Researcher: The target is a protein adenylyltransferase: MMKFNEIKQMLAEHKQELKDKFRVKEIGVFGSYIRGKETEKSDVDMLVEFYGPPGWEFIDLEDYLSNLIGVKVDLVMKTALKPRIGKHILREVQYI
The starting nanobody, numbered sequentially along its chain, is: EVQLVESGGGLVQAGGSLRLSCVASGITFDLPYMAWYRQPPGNERDWVATIYKDGTYYADSVKGRFTVSRDNAKNTLYLQMNSLEPEDTATYYCWDYGDHIWGQGTLVTVSS

Folding the sequences together gives this model.
């Protein structure tokens, strides 16, 4: 099972591709992997911001990241966060 | 609890039109960042159209034929589909980026 530091390293190695291919402006990890409470079946929660409203990029990026990491990725858009729930995520997220 | 329910799918001949609806419940539909996706039989989900605030965005394959819109008073997202082609055959899903939820889907079959 991949740990947060390994996920962070893989994302950092691919950061230019994420920007160029998927228009990713910013990406981070939150949830159980940040808190060290992940299990073998835990999804990786990631927070993303795009340079503009995504179209095909959202689902394709989620699939791309899941394949890259080898664990299911739950991708959440920063610009779509609801205020109350979003504050919690924004406090804990660790950006790459 | 937020739920999304799609409706309006069915069987239609090529060149025809359908209007899909997605009704949201359990939330205020104030600032929807929402989309339509579709899953053709045996394939992955494809993006169709997005509505964000006052902006609308379309996949190249549907541009000029499909129109996304919303009625905030009814908590409803619409997809008007005109000039339908057999390649538009799919289960159509409503997606809410803000609440990170999918609807159950509504099947559209376009016969030649």
């Amino acid at each position: 099972m991949m740990k947060f530091n390994e996920i962070k390293q893989m994302l950092a190695e691919h950061k230019q591709e994420l920007k160029d291919k998927f228009r990713v402006k910013e990406i981070g990890v939150f949830g159980s992997y940040i808190r060290g409470k992940e299990t073998e079946k835990s999804d990786v929660d990631m927070l993303v911001e795009f340079y503009g409203p995504p179209g095909w990029e959202f689902i394709d990026l989620e699939d791309y990241l899941s394949n890259l990491i080898g664990v299911k990725v739950d991708l959440v858009m920063k610009t779509a966060l609801k205020p109350r729930i979003g504050k919690h995520i924004l406090r804990e997220v660790q950006y790459i | 609890e937020v739920q999304l329910v799609e409706s309006g799918g069915g069987l239609v001949q090529a060149g025809g039109s359908l209007r899909l609806s997605c009704v949201a419940s359990g939330i205020t539909f104030d600032l929807p960042y929402m989309a339509w996706y579709r899953q053709p039989p045996g394939n992955e989900r494809d993006w169709v159209a997005t509505i964000y605030k006052d902006g609308t965005y379309y996949a190249d394959s549907v541009k000029g034929r499909f129109t996304v819109s919303r009625d905030n008073a009814k908590n409803t997202l619409y997809l008007q589909m005109n000039s339908l082609e057999p390649e538009d055959t799919a289960t159509y899903y409503c997606w809410d980026y803000g609440d990170h939820i999918w609807g159950q889907g509504t099947l559209v079959t376009v016969s030649s």

Modeller: All the structures and outcomes we discuss are computed predictions, and none comes from an experiment.

Researcher: With the starting nanobody as the template, the best design so far, what does Y33W in CDR1 do?

Modeller: Predicted binding is weaker. The tyrosine lies against the target's P53, M77 and A80, whereas the tryptophan mutant cannot be placed reliably. The larger double ring may not fit there, so Y33 stays.

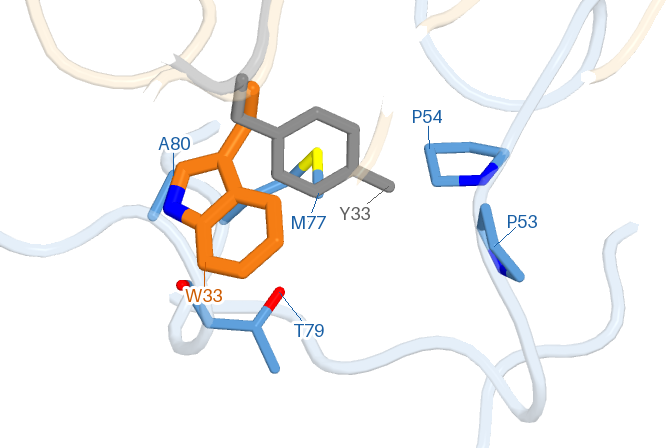
Y33W near the target's P53, M77, T79 and A80, with the old side chain gray, the new one orange and target residues blue. Dashes in these pictures mark polar contacts in a single prediction; the text counts only contacts that most of the models share.

Researcher: What about W95V in CDR3?

Modeller: That swap is predicted to diminish binding. W95 rests against the target's F58, one aromatic side chain against another. The mutant's position is uncertain, but a short, branched valine probably leaves much of that hydrophobic surface uncovered. The template keeps its tryptophan.

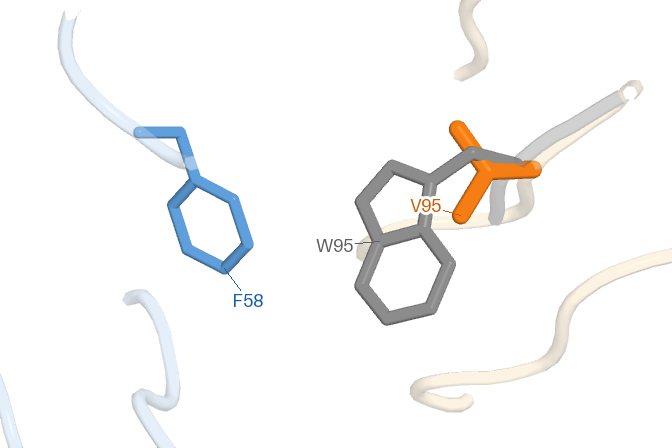
W95V laid onto the earlier design's pose, with the target's F58.

Researcher: And G98D with H100W, both in CDR3?

Modeller: Predicted binding is reduced, and neither is kept. In the template, G98 only grazes the target's A80 and K82, while H100 hydrogen-bonds to the backbone of its L75 and touches V76. No dependable complex emerges for the mutant. Both swaps add bulk and could crowd the loop, but their effects cannot be separated.

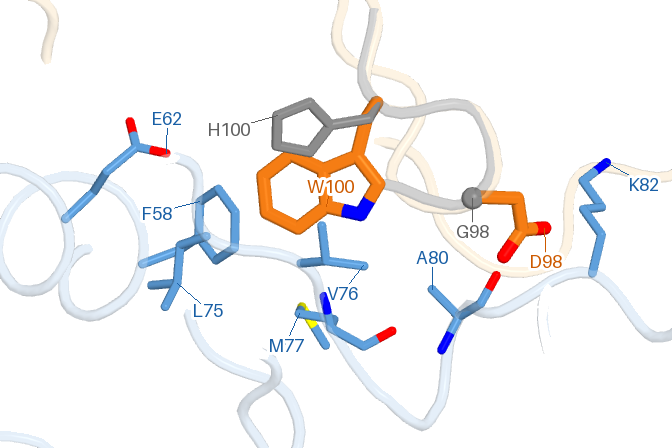
G98D and H100W laid onto the earlier design's pose, with the target's F58, E62, L75, V76, M77, A80 and K82.

Researcher: How does Y57R in CDR2 fare?

Modeller: Predicted binding is stronger. The tyrosine simply leans on the target's P53. Arginine, long and positively charged, hydrogen-bonds to that proline's backbone and forms a salt bridge with the target's E57. The binder's T50 also gains a hydrogen bond to the backbone of the target's P54, and its Y97 now touches the same proline. These additions plausibly explain the gain, and this mutant becomes the template.

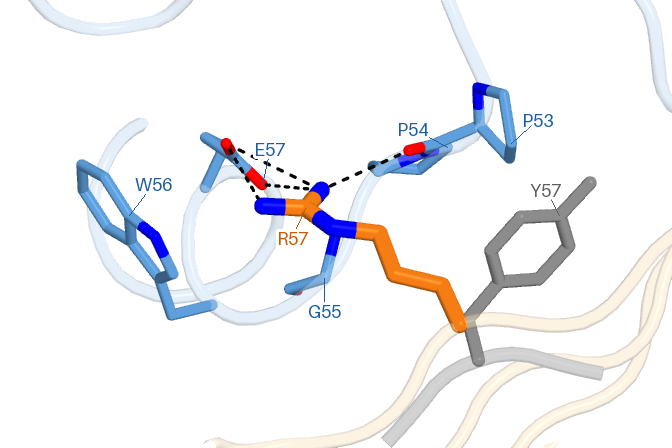
Y57R with the target's P53, P54, G55, W56 and E57.

Researcher: On that template, what happens with Y52D in CDR2?

Modeller: Predicted binding is essentially unchanged. Aspartate touches the target's P53 just as tyrosine does, despite being smaller and charged. The ring seems dispensable here, but with nothing gained, Y52 remains.

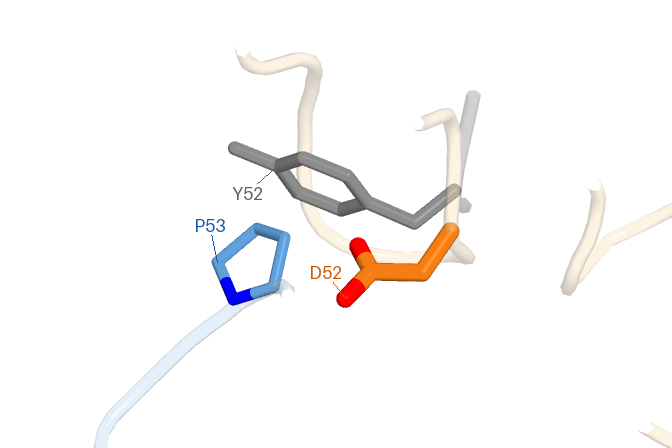
Y52D beside the target's P53.

Researcher: Suppose Y52R in CDR2 comes together with Y97R in CDR3.

Modeller: Predicted binding is much weaker, so both are dropped. The template's Y52 meets the target's P53, and its Y97 spans P54, F58 and M77. With two arginines, there is no trustworthy arrangement to inspect. A charge would be poorly suited to the nonpolar patch under Y97, although this pair does not establish which swap does the damage.

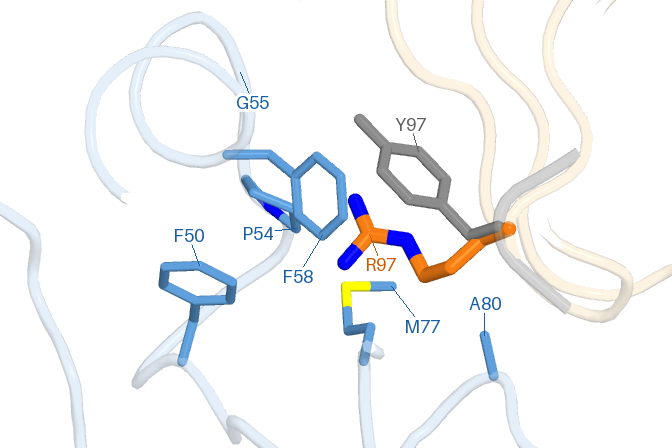
Y97R laid onto the earlier design's pose, with the target's F50, P54, G55, F58, M77 and A80.

Researcher: What comes of Y52F with G98D?

Modeller: Together they are predicted to diminish binding. F52 keeps the contact with the target's P53 and adds M77. D98 presses against the target's A80, which glycine only brushes, and the binder's H100 settles against the target's L75. Added contacts do not explain a loss, though a carboxylate beside a nonpolar alanine may be costly. The template stands.

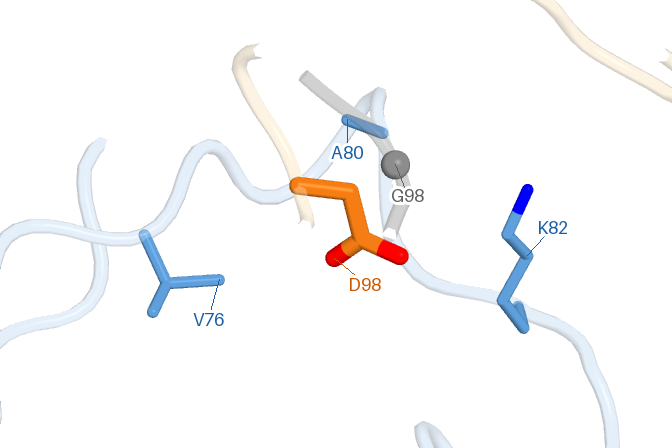
G98D with the target's V76, A80 and K82.

Researcher: And R57G combined with G98A?

Modeller: Predicted binding is reduced. Glycine gives up both the salt bridge to the target's E57 and the hydrogen bond to its P53, and the links from the binder's T50 and Y97 to P54 disappear. A98 does contact the target's A80 and K82, and H100 gains a hydrogen bond to its E62. Losing the arginine's network is a plausible cause, but alanine may contribute too. Neither swap carries forward.

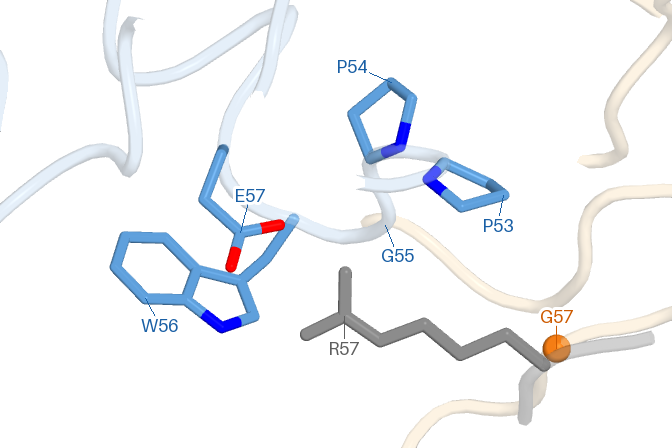
R57G with the target's P53, P54, G55, W56 and E57.

Researcher: What does Y97V do by itself?

Modeller: It leaves predicted binding weaker. Tyrosine covers the target's P54, F58 and M77, while valine loses the first and scarcely reaches the other two. The binder's W95 picks up the target's I59, and H100 picks up F58, apparently without making up the difference. This patch seems to need a broad side chain, so Y97 stays.

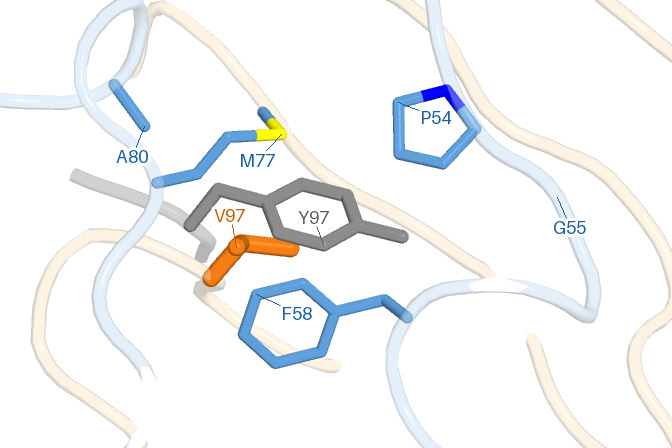
Y97V with the target's P54, G55, F58, M77 and A80.

Researcher: How about R57Y with G98A?

Modeller: Predicted binding is sharply reduced, and the template is retained. The mutant has no reliable placement, and tyrosine cannot reproduce arginine's salt bridge with the target's E57. This sequence is just the starting nanobody plus G98A, and that nanobody does have a defined interface. The alanine may therefore add a cost of its own, perhaps by restricting a loop that relies on glycine's flexibility.

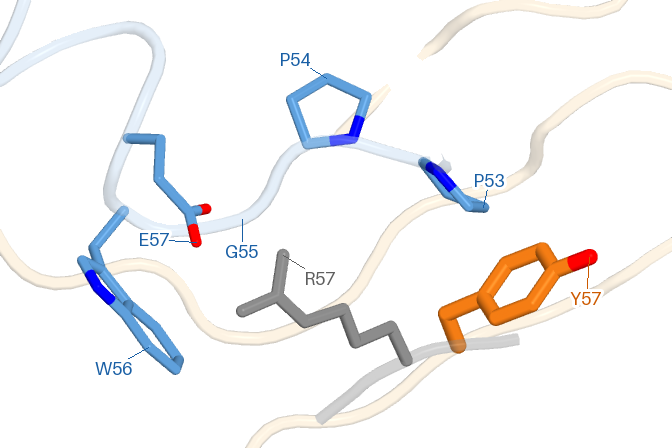
R57Y with the target's P53, P54, G55, W56 and E57.

Researcher: What if Y52F is made alone?

Modeller: Predicted binding is about the same, so the swap is not adopted. Phenylalanine sits against the target's P53 as tyrosine does, suggesting that the hydroxyl matters little. It also points to G98D as the likelier cause of the loss when those two swaps are paired.

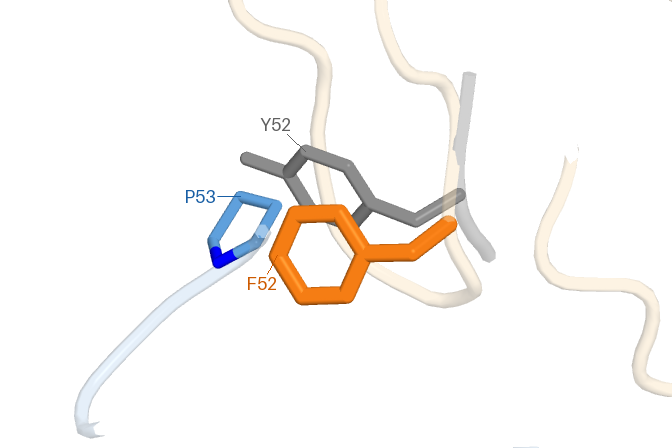
Y52F beside the target's P53.

Researcher: What is the result of R57W?

Modeller: Tryptophan there is predicted to diminish binding. It lies on the target's P53 but makes neither the backbone hydrogen bond nor the salt bridge with the target's E57. The binder's T50 and Y97 again lose their links to P54, though H100 gains a hydrogen bond to the target's D74. Bulk appears to be no substitute for arginine's charge and hydrogen bonding, and R57 stays.

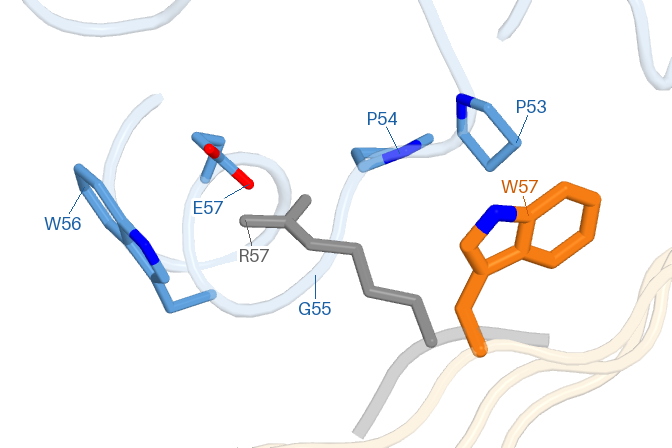
R57W with the target's P53, P54, G55, W56 and E57.

Researcher: In CDR1, what about D30E with Y33I?

Modeller: Predicted binding hardly moves. The backbone of D30 hydrogen-bonds to the target's K82, whereas E30 has no consistent partner. In this template Y33 touches the target's M77, T79 and A80, and isoleucine retains only M77. Those lost contacts may be minor, or the swaps may offset each other. Neither is taken up.

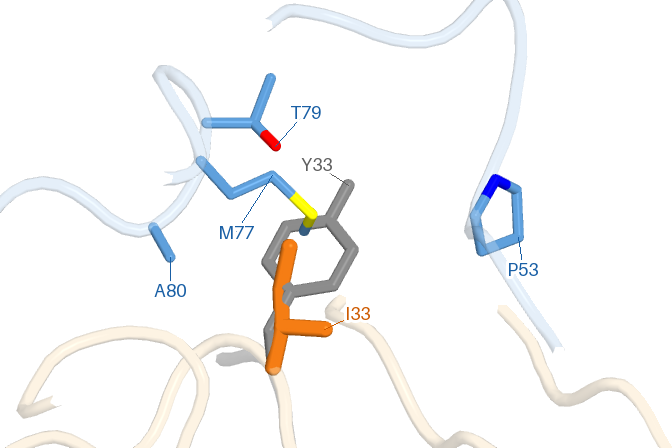
Y33I with the target's P53, M77, T79 and A80.

Researcher: And D99E in CDR3?

Modeller: There is no real change in predicted binding. Aspartate forms a salt bridge with the target's K82, while glutamate, one carbon longer, makes only glancing contact. That bridge may contribute little, or keeping a negative charge nearby may be enough. The template keeps D99.

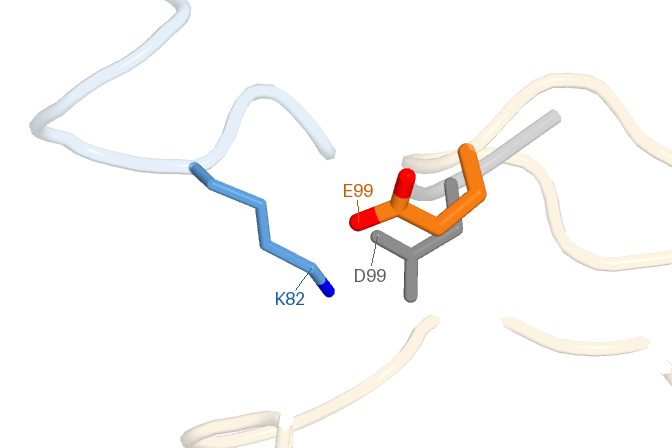
D99E beside the target's K82.

Researcher: How does T50N in CDR2 turn out?

Modeller: Predicted binding is far weaker. Threonine's hydroxyl hydrogen-bonds to the backbone of the target's P54, and the asparagine mutant yields no credible complex. Asparagine can also donate hydrogen bonds, but its amide is larger and extends farther, so the site probably demands a particular geometry. T50 stays.

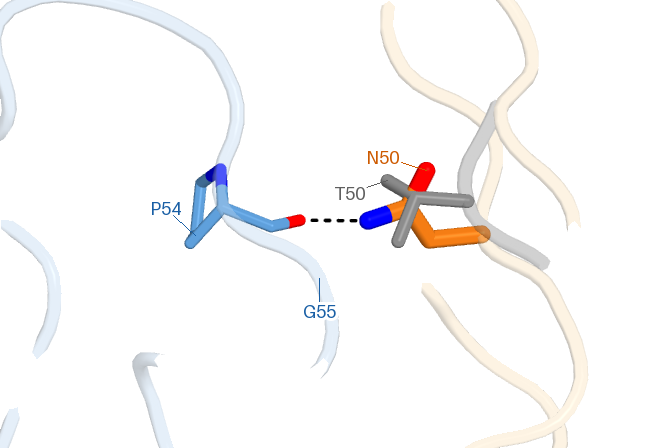
T50N with the target's P54 and G55.

Researcher: What about P32R in CDR1 with H100K in CDR3?

Modeller: The pair is predicted to boost binding greatly, and this mutant becomes the template. R32 merely skims the target's K82, as proline does. K100 preserves histidine's hydrogen bond to the target's L75 backbone, lies along F58, and forms salt bridges with both E62 and D74. Lysine suits such a site, with a hydrocarbon stem for the ring and a charged tip for the acids. The binder's W95 also reaches the target's I59, and Y97 gains hydrogen bonds to the backbones of its P54 and G55. The contacts point toward H100K, but neither swap appears alone, so the credit belongs to the pair.

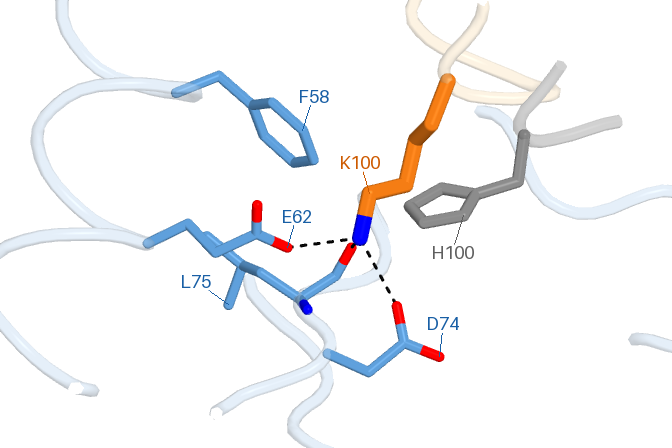
H100K with the target's F58, E62, D74 and L75.

Researcher: What does Y52D do on this template?

Modeller: Predicted binding is again unchanged. Aspartate keeps tyrosine's contact with the target's P53, and the binder's T50 gains a contact with the target's P54. The position seems tolerant in both backgrounds, and Y52 remains.

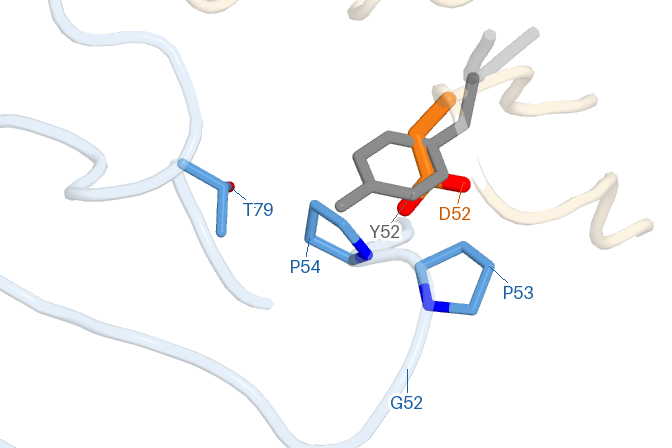
Y52D with the target's G52, P53, P54 and T79.

Researcher: Which design is best overall?

Modeller: The one carrying P32R, Y57R and H100K. Its predicted binding is much stronger than the starting nanobody's, and its interface is modelled with confidence: EVQLVESGGGLVQAGGSLRLSCVASGITFDLRYMAWYRQPPGNERDWVATIYKDGTRYADSVKGRFTVSRDNAKNTLYLQMNSLEPEDTATYYCWDYGDKIWGQGTLVTVSS

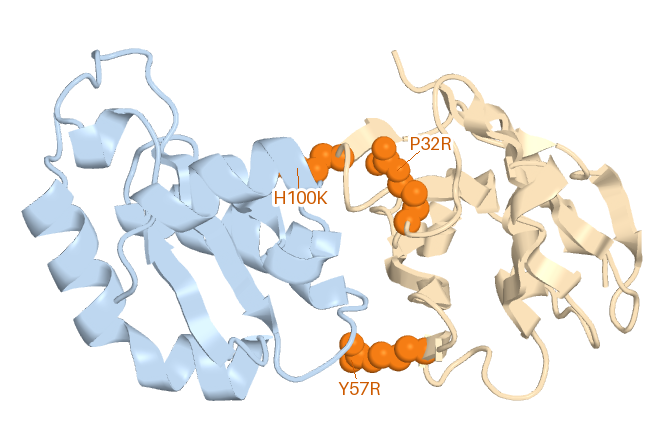
The whole final complex, with the target pale blue, the binder pale orange and the side chains that differ from the start as orange spheres.

Researcher: So what does this target want from a binder?

Modeller: The predictions favor aromatic cover for its nonpolar surface. The binder's W95 meets the target's F58 and I59, and Y97 covers P54, F58 and M77. Framework residues extend that cover, with Y37 and W102 against the target's I59 and W47 against its G55 and W56, though no swap tests them.

Around that core, they favor long, positive side chains facing acids. The binder's R57 pairs with the target's E57, despite lying near the like-charged R23, and K100, which arrives alongside R32, pairs with E62 and D74. Both also hydrogen-bond to the target's backbone, as do Y97 and the compact T50.

The predictions argue against shrinking the binder's W95 or Y97 to valine, enlarging Y33 to tryptophan, putting asparagine at 50, or trading R57 for an aromatic residue. Glycine looks safest at 98, although the evidence comes from paired swaps. There is more freedom at 52, which accepts aspartate or phenylalanine, and at 99, where either acid serves.